Engineer: The target is a bacterial CYTH domain-containing protein: MREIEIKAHVTDGATIRVALARQGVVLSQPVTQHDVVWGAPGVDGGNDNTSPWLRIRSEKKGEDERHIFTLKRSVTNQLDSIEHETGIDDPEQMVNIINELGYVLYSDLTKTRQKAQIGDIEICLDTVEGLGDFIEAEKLVADDAEYQPVIDELWALFDEIGVSRDKEVTDGYDVLMNKRLGKE

The starting antibody Fv is: VH: EVQLVESGGGLVQPGRSLRLSCTASGFLFQLYGMDWVRQAPGKGLEWVAEIEKESYDYHTEYAESVKGRFTISRDDSKSIVYLQMNSLRTEDTALYYCTRGRFWYSRKSYNNAMAVWGKGTTVTVSS VL: DIQMTQSPSSVSASVGDRVTITCRASQSISSYLNWYQQKPGKAPKLLIYKASTLQSGVPSRFSGSGSGTDFTLTISSLQPEDFASYFCQQGDSYPLTFGGGTKVEME

Predicted complex (target, then binder):
Amino acid sequence: MREIEIKAHVTDGATIRVALARQGVVLSQPVTQHDVVWGAPGVDGGNDNTSPWLRIRSEKKGEDERHIFTLKRSVTNQLDSIEHETGIDDPEQMVNIINELGYVLYSDLTKTRQKAQIGDIEICLDTVEGLGDFIEAEKLVADDAEYQPVIDELWALFDEIGVSRDKEVTDGYDVLMNKRLGKE
Amino acid sequence: EVQLVESGGGLVQPGRSLRLSCTASGFLFQLYGMDWVRQAPGKGLEWVAEIEKESYDYHTEYAESVKGRFTISRDDSKSIVYLQMNSLRTEDTALYYCTRGRFWYSRKSYNNAMAVWGKGTTVTVSS
Amino acid sequence: DIQMTQSPSSVSASVGDRVTITCRASQSISSYLNWYQQKPGKAPKLLIYKASTLQSGVPSRFSGSGSGTDFTLTISSLQPEDFASYFCQQGDSYPLTFGGGTKVEME
């Protein structure tokens, strides 16, 4: 199984929310996520696929708050990775530990996300601090599924809810933030 | 150990300038917003200025009493925050504290509580 | 600007007493109210943030409550090290503003 997704800028979130409501879609409770990511030291700017990424995620859902430490290393592709994850009580101390290990800060990004499900398609509405509003749609498919029909299906859904393909975004939020900050 | 060490205070005449520095250590400086807070002798606390972290575009805010005269800035490579104080007045006489926000996941959380304080540096503006 | 009115300005108390300090904002600040302790000759120390959450390392005898405009700091059983000045501060909007302080002193 693999994930195929599309992403777009949102300029009129109210209209999109009305369109989703008319289809009977219920958005999840908002979750705010603060992600700080580090790359391994002494590895050519993170170009080595075997080098791990470290992340501290601080997550707030209503009044509930938790902190999660993740080590992730890609092996061959996006769905073939080693991931270890645990809750932590003291994110500031974890930052100090990671810094003492010599890991290099890669990104610092906060977003608020609401999710919805339409059939076998997951929709995410994101407000990313410093970047604006985005919408994502994704579908889990068989490994041998043809790519373009799924992409066409996802964009057809976006058309129905008022999201134009000319708003397409192909970069991840971390890349978009680094471009905005002039760190390309 | 997390530390903030202020320097650059002193005795100056009204209308002159001073530059305060705050050297940070023991934490990853670029992840935090930084503030200046002052306390006149025998008085309460007054917030002076704030500079946000890089991911928030180093956005700055000032108390009305210092706007146009004071400039906050930071150098993440040196872990230093500065306060340039121009056109000093006698009412600027105070102990100036450097403060750091909490590690937090929203702009409001980073800037609304001052979790770490330095010992302060004294500025006296007197003719 | 949001004015923070803190009362009382001072209180005389004995070890073991329950001490209550109040802080009123001139407009709603939701729960974005912080409490600090300052001992003579020392920098302030954060006690409570977001109205009721204890900062790490702060004793459980300190508690905070309130939302909107009215907030309370309570010391359930005063200890010798608690004789100090206490300040509230709103973090809802710029400029950030402090209350006038409450001095807790030995009776």
């Amino acid at each position: 199984m693999r994930e195929i997704e599309i992403k777009a800028h949102v300029t009129d979130g109210a209209t999109i929310r009305v369109a989703l409501a008319r289809q009977g879609v219920v958005l999840s409770q908002p979750v705010t996520q603060h992600d700080v990511v580090w790359g391994a030291p002494g590895v050519d700017g993170g170009n080595d696929n075997t080098s791990p990424w470290l992340r501290i995620r601080s997550e707030k859902k209503g009044e509930d708050e938790r902190h999660i430490f993740t080590l992730k290393r890609s092996v061959t592709n996006q769905l073939d990775s080693i991931e270890h994850e645990t809750g932590i009580d003291d994110p500031e101390q974890m930052v100090n530990i990671i810094n003492e290990l010599g890991y290099v800060l890669y990104s610092d990004l906060t977003k608020t996300r609401q999710k919805a499900q339409i059939g076998d398609i997951e929709i995410c509405l994101d407000t990313v601090e410093g970047l604006g509003d985005f919408i994502e749609a994704e579908k889990l498919v068989a490994d041998d599924a043809e790519y373009q029909p799924v992409i066409d299906e996802l964009w057809a859904l976006f058309d129905e809810i008022g999201v134009s393909r000319d708003k397409e975004v192909t970069d991840g939020y971390d890349v978009l933030m680094n471009k905005r900050l002039g760190k390309e | 150990e997390v530390q903030l060490v202020e320097s650059g205070g002193g005795l100056v005449q009204p209308g002159r300038s001073l530059r305060l520095s705050c050297t940070a250590s023991g934490f990853l400086f670029q992840l935090y917003g930084m503030d200046w807070v002052r306390q006149a002798p025998g008085k309460g606390l007054e917030w002076v200025a704030e500079i946000e972290k890089e991911s928030y575009d180093y956005h700055t805010e000032y108390a009305e009493s210092v706007k146009g005269r004071f400039t906050i800035s930071r150098d993440d490579s040196k872990s230093i925050v500065y306060l340039q104080m121009n056109s000093l007045r006698t009412e600027d006489t105070a102990l100036y504290y450097c403060t750091r926000g909490r590690f937090w996941y929203s702009r409001k959380s980073y800037n609304n509580a001052m979790a770490v304080w330095g010992k302060g540096t004294t500025v006296t503006v007197s003719s | 600007d949001i004015q923070m009115t803190q009362s009382p300005s001072s209180v005389s108390a004995s070890v073991g007493d329950r001490v209550t300090i109040t802080c009123r904002a001139s407009q709603s600040i939701s729960s974005y109210l912080n409490w600090y302790q300052q001992k003579p000759g020392k920098a302030p120390k954060l006690l409570i943030y977001k109205a009721s959450t204890l900062q790490s390392g702060v004793p459980s005898r300190f508690s905070g409550s309130g939302s909107g405009t009215d907030f309370t700091l309570t010391i359930s059983s005063l200890q010798p090290e608690d004789f100090a000045s206490y300040f509230c501060q709103q973090g809802d909007s710029y400029p950030l503003t402090f209350g006038g302080g409450t001095k807790v002193e030995m009776e």

All structures and binding effects here are computed, not measured.

With each chain numbered sequentially, what does HC Y32N + F103V do?

Analyst: It is strongly disfavored by the calculation. In the starting design, our template, HC Phe103 in CDR-H3 lies against target His34, Val36, Ile56, Pro91, Glu92 and Val95, while HC Tyr32 in CDR-H1 grazes Glu92. The variant cannot be placed reliably. Valine may be too small for that largely hydrophobic patch, though either replacement could be responsible.

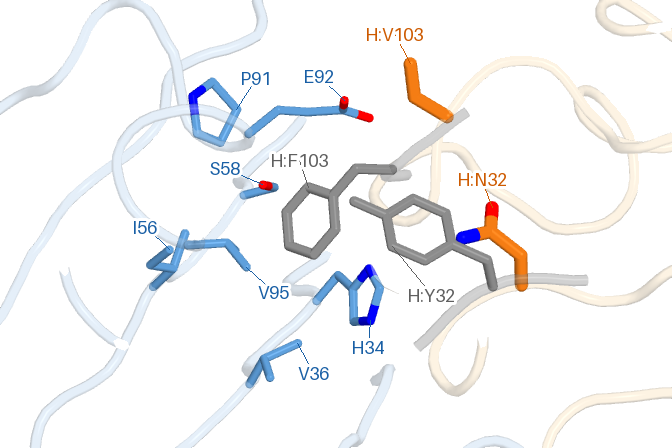
HC F103V + Y32N near target His34, Val36, Glu92 and Val95, with old side chains gray, new ones orange and target residues blue. Each close-up shows one of several predicted models, with close polar atoms joined by dashes; some don't hold up in repeat predictions, and the text doesn't count them.

Engineer: What about HC Y56H + W104F?

Analyst: Predicted binding is essentially unchanged, so the template stays. HC His56 in CDR-H2 preserves tyrosine's hydrogen bond to target Glu129. HC Phe104 keeps tryptophan's contact with target Glu65 and adds Thr32, His34, Ser58 and Lys60, without net benefit.

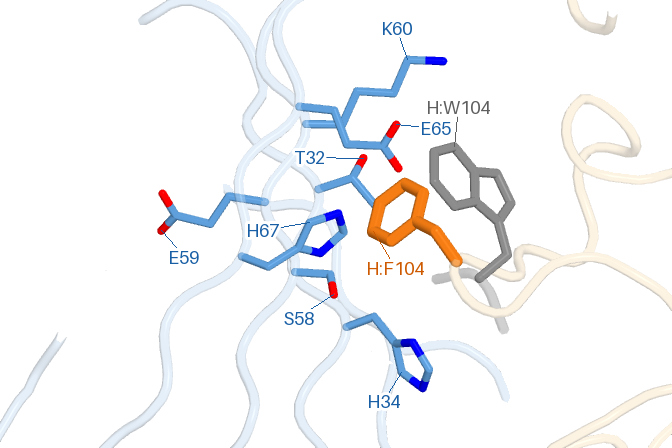
HC W104F with target Thr32, His34, Ser58, Lys60 and Glu65.

Engineer: And HC Y32F + Y105I?

Analyst: The calculation has no real preference, and neither is kept. HC Phe32 sits more fully against target Glu92. HC Tyr105 only skims target His34 and Thr110, whereas isoleucine settles against Ser58, Lys60 and Glu65.

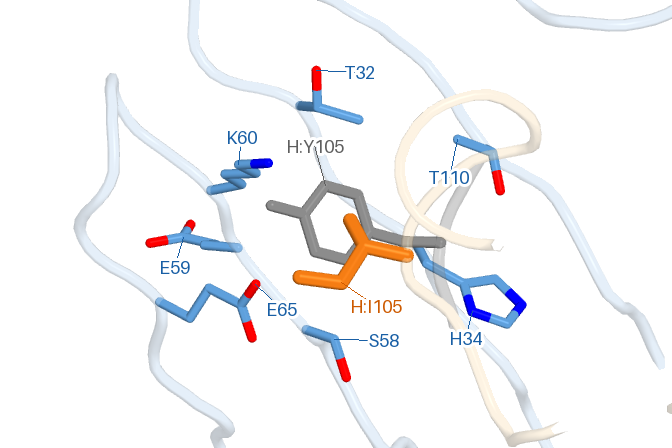
HC Y105I with target Ser58, Lys60 and Glu65.

Engineer: How does HC L28M + S55T fare?

Analyst: It is predicted to strengthen binding and becomes the template. HC Met28 in CDR-H1 covers target Trp38 and Val95, as leucine does. HC Thr55 loses serine's hydrogen bond to target Asp108 but stays against it and reaches Met177. Threonine's extra methyl or methionine's flexibility may improve the fit.

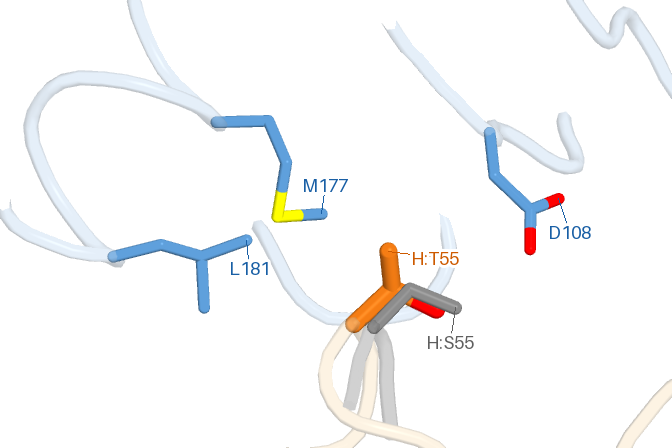
HC S55T with target Asp108, Met177 and Leu181.

Engineer: What happens with HC W104Q + Y110D?

Analyst: The modelled interface holds level, and the template stands. HC Gln104 trades tryptophan's packing against target His34, Ser58, Lys60 and Glu65 for a backbone hydrogen bond to His34. HC Tyr105 picks up target Glu65, while HC Phe103 loses Glu92. HC position 110 has no lasting contact either way.

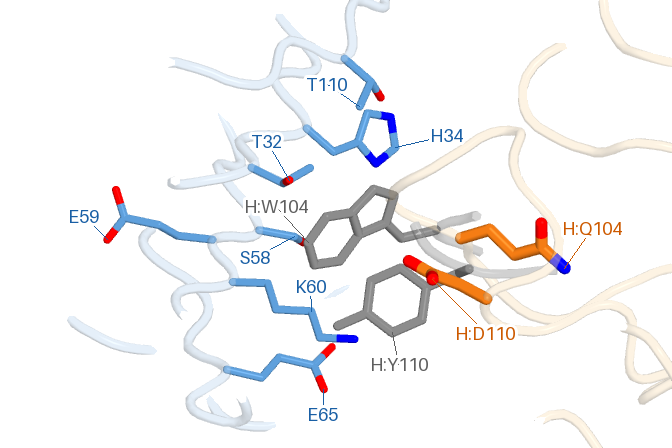
HC W104Q + Y110D with target His34, Ser58, Lys60 and Glu65.

Engineer: And HC L31W + S109T?

Analyst: Predicted binding is sharply reduced, with no dependable placement. HC Leu31 nestles against target Val36, Leu105 and Asp108, while HC Ser109 has no regular partner. That suggests tryptophan is too bulky for the leucine's site.

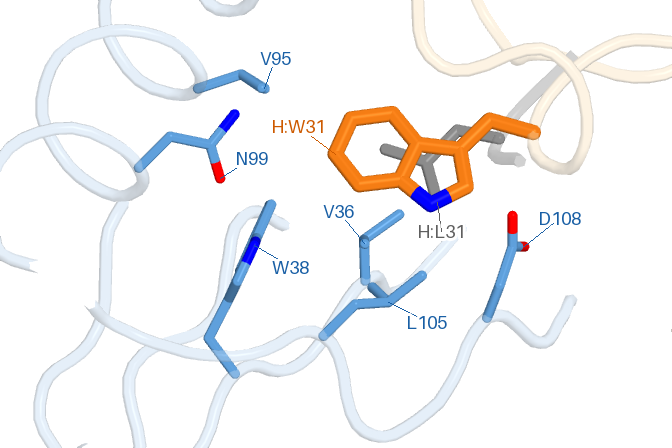
HC L31W with target Val36, Leu105 and Asp108.

Engineer: What does HC G26E + T55D do?

Analyst: It is predicted to destabilize the complex severely, leaving its geometry uncertain. HC Thr55 rests on target Asp108 and Met177, so aspartate could bring like charges together. Replacing HC Gly26, which brushes target Asn96, might also strain CDR-H1.

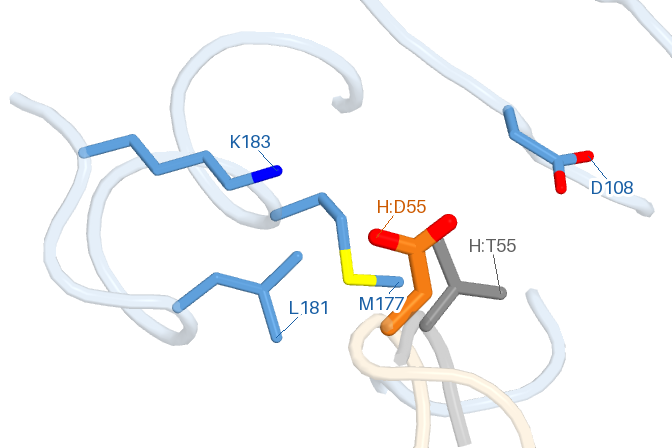
HC T55D, laid onto the template's pose, with target Asp108 and Met177.

Engineer: How about HC E54D + D57N?

Analyst: The modelled interface deteriorates. HC Asp54 retains glutamate's contact with target Leu181 and its salt bridge to Lys183. Neutral HC Asn57, however, loses aspartate's salt bridge to target Arg180 and hardly reaches it, which is the likelier cause.

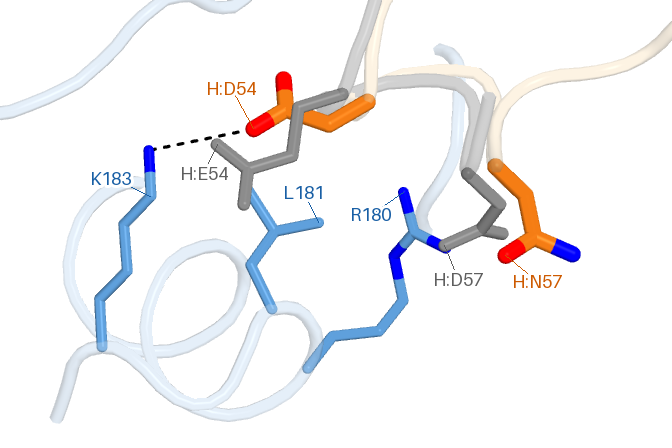
HC E54D + D57N with target Arg180, Leu181 and Lys183.

Engineer: And HC T55R + S106T?

Analyst: This variant is predicted to weaken binding greatly. HC Arg55 keeps threonine's contacts with target Asp108 and Met177 and adds a hydrogen bond to the Asp108 backbone. But HC Thr106 loses serine's hydrogen bond to target Glu129, and HC Glu54 comes off target Leu181. Either loss may contribute.

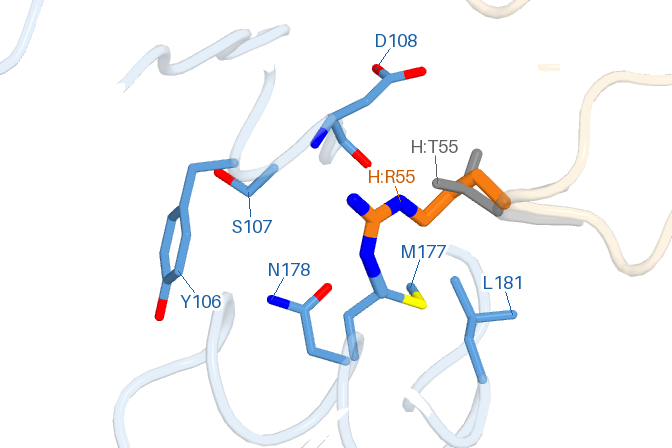
HC T55R with target Asp108, Met177 and Leu181.

Engineer: What comes of HC Y32Q + K108L?

Analyst: Predicted binding is reduced. In this template HC Tyr32 leans on target Glu92 and hydrogen-bonds to it; glutamine does neither. HC Leu108 loses lysine's faint contact with target Glu129. HC Trp104 gains target Ile56 and Pro91, but HC Phe103 leaves His34. Since phenylalanine is tolerated at HC position 32, the ring may be what matters.

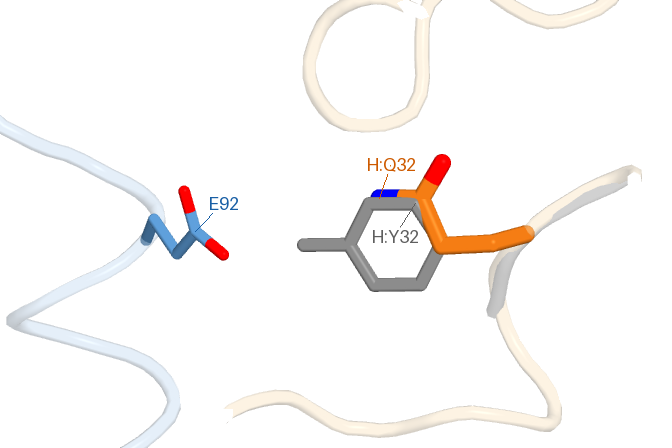
HC Y32Q with target Glu92.

Engineer: What about HC E54L + T55W?

Analyst: Predicted binding is about the same, so the template remains. HC Leu54 still meets target Leu181 but gives up the Lys183 salt bridge. HC Trp55 spreads beyond target Asp108 and Met177 to Leu105, Ser107 and Leu181. The broader packing may offset the lost charge pair.

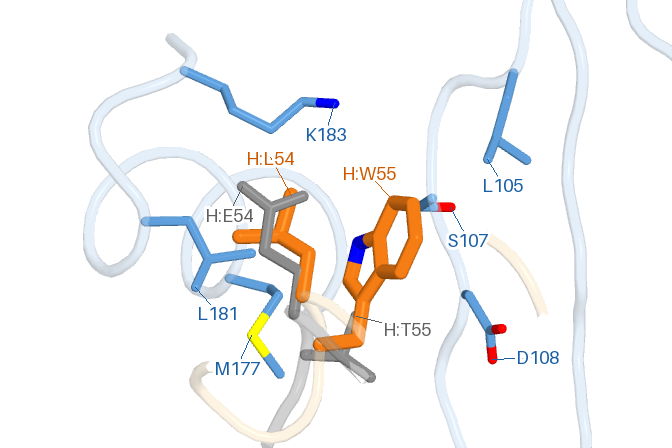
HC T55W + E54L with target Asp108, Met177, Leu181 and Lys183.

Engineer: And HC F27Q + R107Y?

Analyst: The calculation is indifferent, and neither is adopted. Both positions look peripheral here: HC Gln27 shifts a glancing contact from target Asn96 to Asn99, and HC Tyr107 grazes target Glu129 as arginine does. At target Glu92, HC Phe103 gains a backbone hydrogen bond while HC Tyr32 loses its packing.

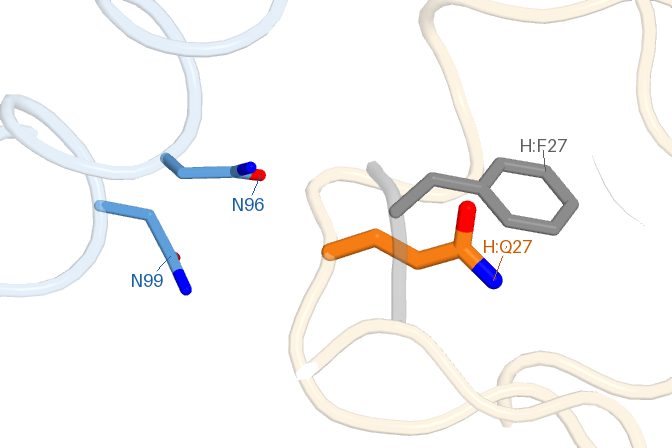
HC F27Q with target Asn96 and Asn99.

Engineer: How does HC K53H + F103K fare?

Analyst: It is heavily disfavored, and no trustworthy binding arrangement emerges. HC Lys53 forms a salt bridge with target Asp108 that mostly neutral histidine is unlikely to preserve. Lysine at HC position 103 would put a charge where phenylalanine covers nonpolar target Val36, Pro91 and Val95. Both plausibly hurt.

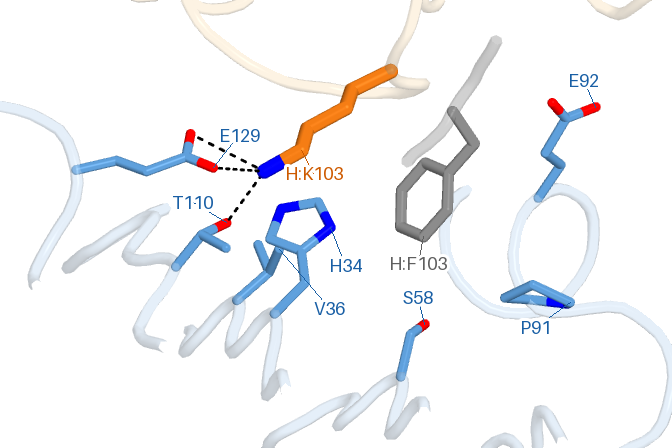
HC F103K with target His34, Val36, Pro91 and Glu92.

Engineer: What does HC F103W + Y105I do?

Analyst: The modelled interface improves, making this the template. HC Trp103 keeps phenylalanine's packing and adds a hydrogen bond to target Ser58, presumably through its indole NH, plus a backbone one to Glu92. Where HC Tyr105 only skims the surface, isoleucine lies against target Thr32, Ser58, Lys60 and Glu65, with a backbone hydrogen bond to Thr110.

HC Trp104 leaves target Ser58 and gains a backbone hydrogen bond to His34, and LC Lys50 pairs with target Glu65. Since HC Y32F + Y105I is neutral, the gain may come from tryptophan or from the combination.

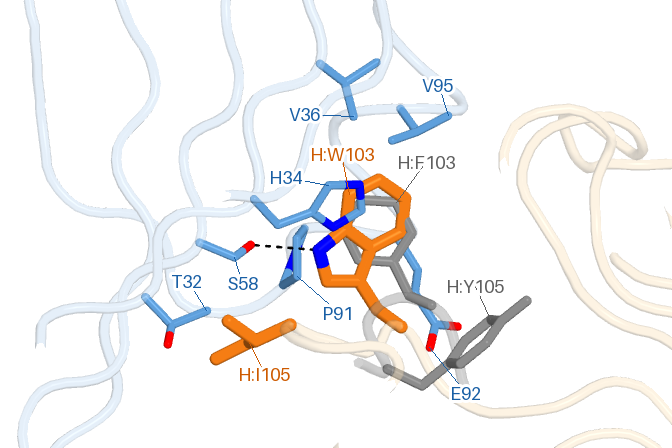
HC F103W + Y105I with target Thr32, His34, Ser58 and Glu92.

Engineer: And HC W104Y + N112H?

Analyst: It is predicted to stabilize the complex and becomes the template. HC Tyr104 keeps the backbone hydrogen bond to target His34, and HC position 112 has no persistent contact before or after. HC Ile105 gains target His34, but the contacts otherwise leave the improvement unexplained.

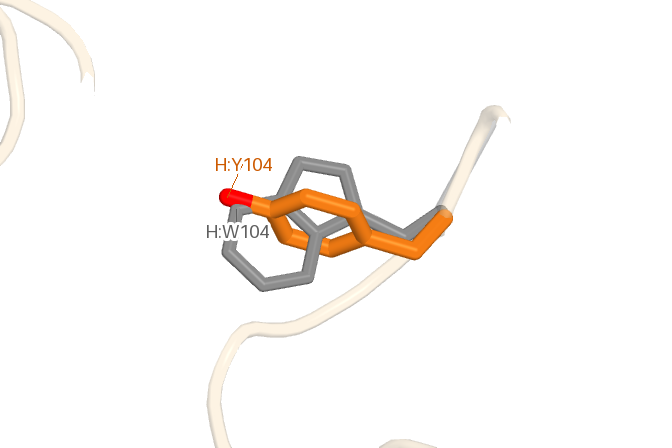
HC W104Y, with no target residue close enough to draw.

Engineer: What about HC I105Q + R107N?

Analyst: It is disfavored by the calculation. HC Gln105 loses isoleucine's packing across the target's strands and its backbone hydrogen bond to target Thr110. HC Asn107 loses the backbone hydrogen bond that arginine now makes to target Glu129. HC Tyr104 rearranges against target Thr32, His34 and Ser58, apparently without compensating.

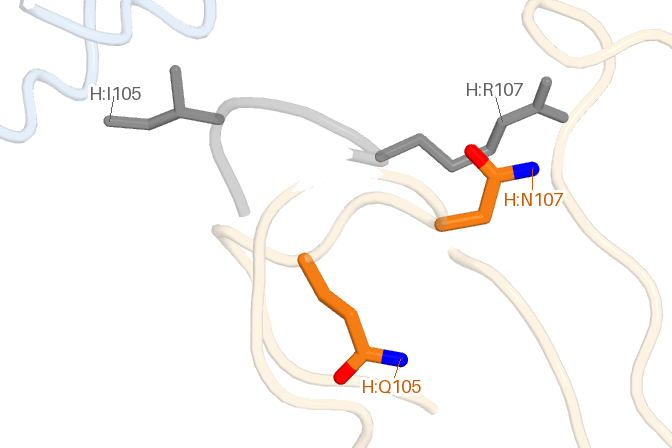
HC I105Q + R107N, with the template laid onto the new pose and no target residue close enough to draw.

Engineer: Which design is best overall?

Analyst: The one carrying HC L28M + S55T + F103W + W104Y + Y105I + N112H. Its predicted binding is greatly improved over the start, and its interface is modelled with confidence. Its sequence is: VH: EVQLVESGGGLVQPGRSLRLSCTASGFMFQLYGMDWVRQAPGKGLEWVAEIEKETYDYHTEYAESVKGRFTISRDDSKSIVYLQMNSLRTEDTALYYCTRGRWYISRKSYNHAMAVWGKGTTVTVSS VL: DIQMTQSPSSVSASVGDRVTITCRASQSISSYLNWYQQKPGKAPKLLIYKASTLQSGVPSRFSGSGSGTDFTLTISSLQPEDFASYFCQQGDSYPLTFGGGTKVEME

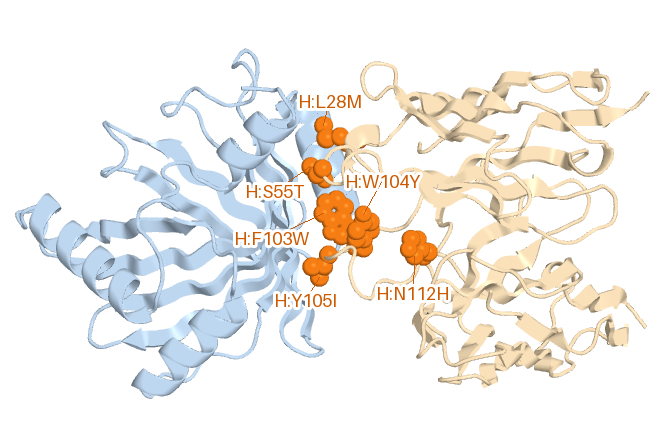
The final complex, with the target pale blue, the binder pale orange and side chains differing from the start as orange spheres.

Engineer: What does this target want from a binder?

Analyst: The predictions favor an interface carried by the HC. In CDR-H3, they favor a large aromatic at 103 over target Val36, Pro91 and Val95, best as tryptophan paired with HC Ile105 on the neighboring strands. HC position 104 is more permissive. In CDR-H1, they favor medium-sized hydrophobic residues at 28 and 31, near target Trp38 and Leu105, and a ring at HC position 32 beside target Glu92.

The favored designs also keep CDR-H2 salt bridges from HC Lys53 to target Asp108 and from HC Asp57 to target Arg180, while that of HC Glu54 looks exchangeable for packing. HC Tyr56 and Ser106 supply hydrogen bonds to target Glu129, and HC position 55 suits an uncharged side chain.

The predictions argue against a small or charged residue at HC 103, extra bulk at HC 31, either charge at HC 55 and a polar replacement for HC Ile105. Because every variant pairs its replacements, these preferences remain inferences.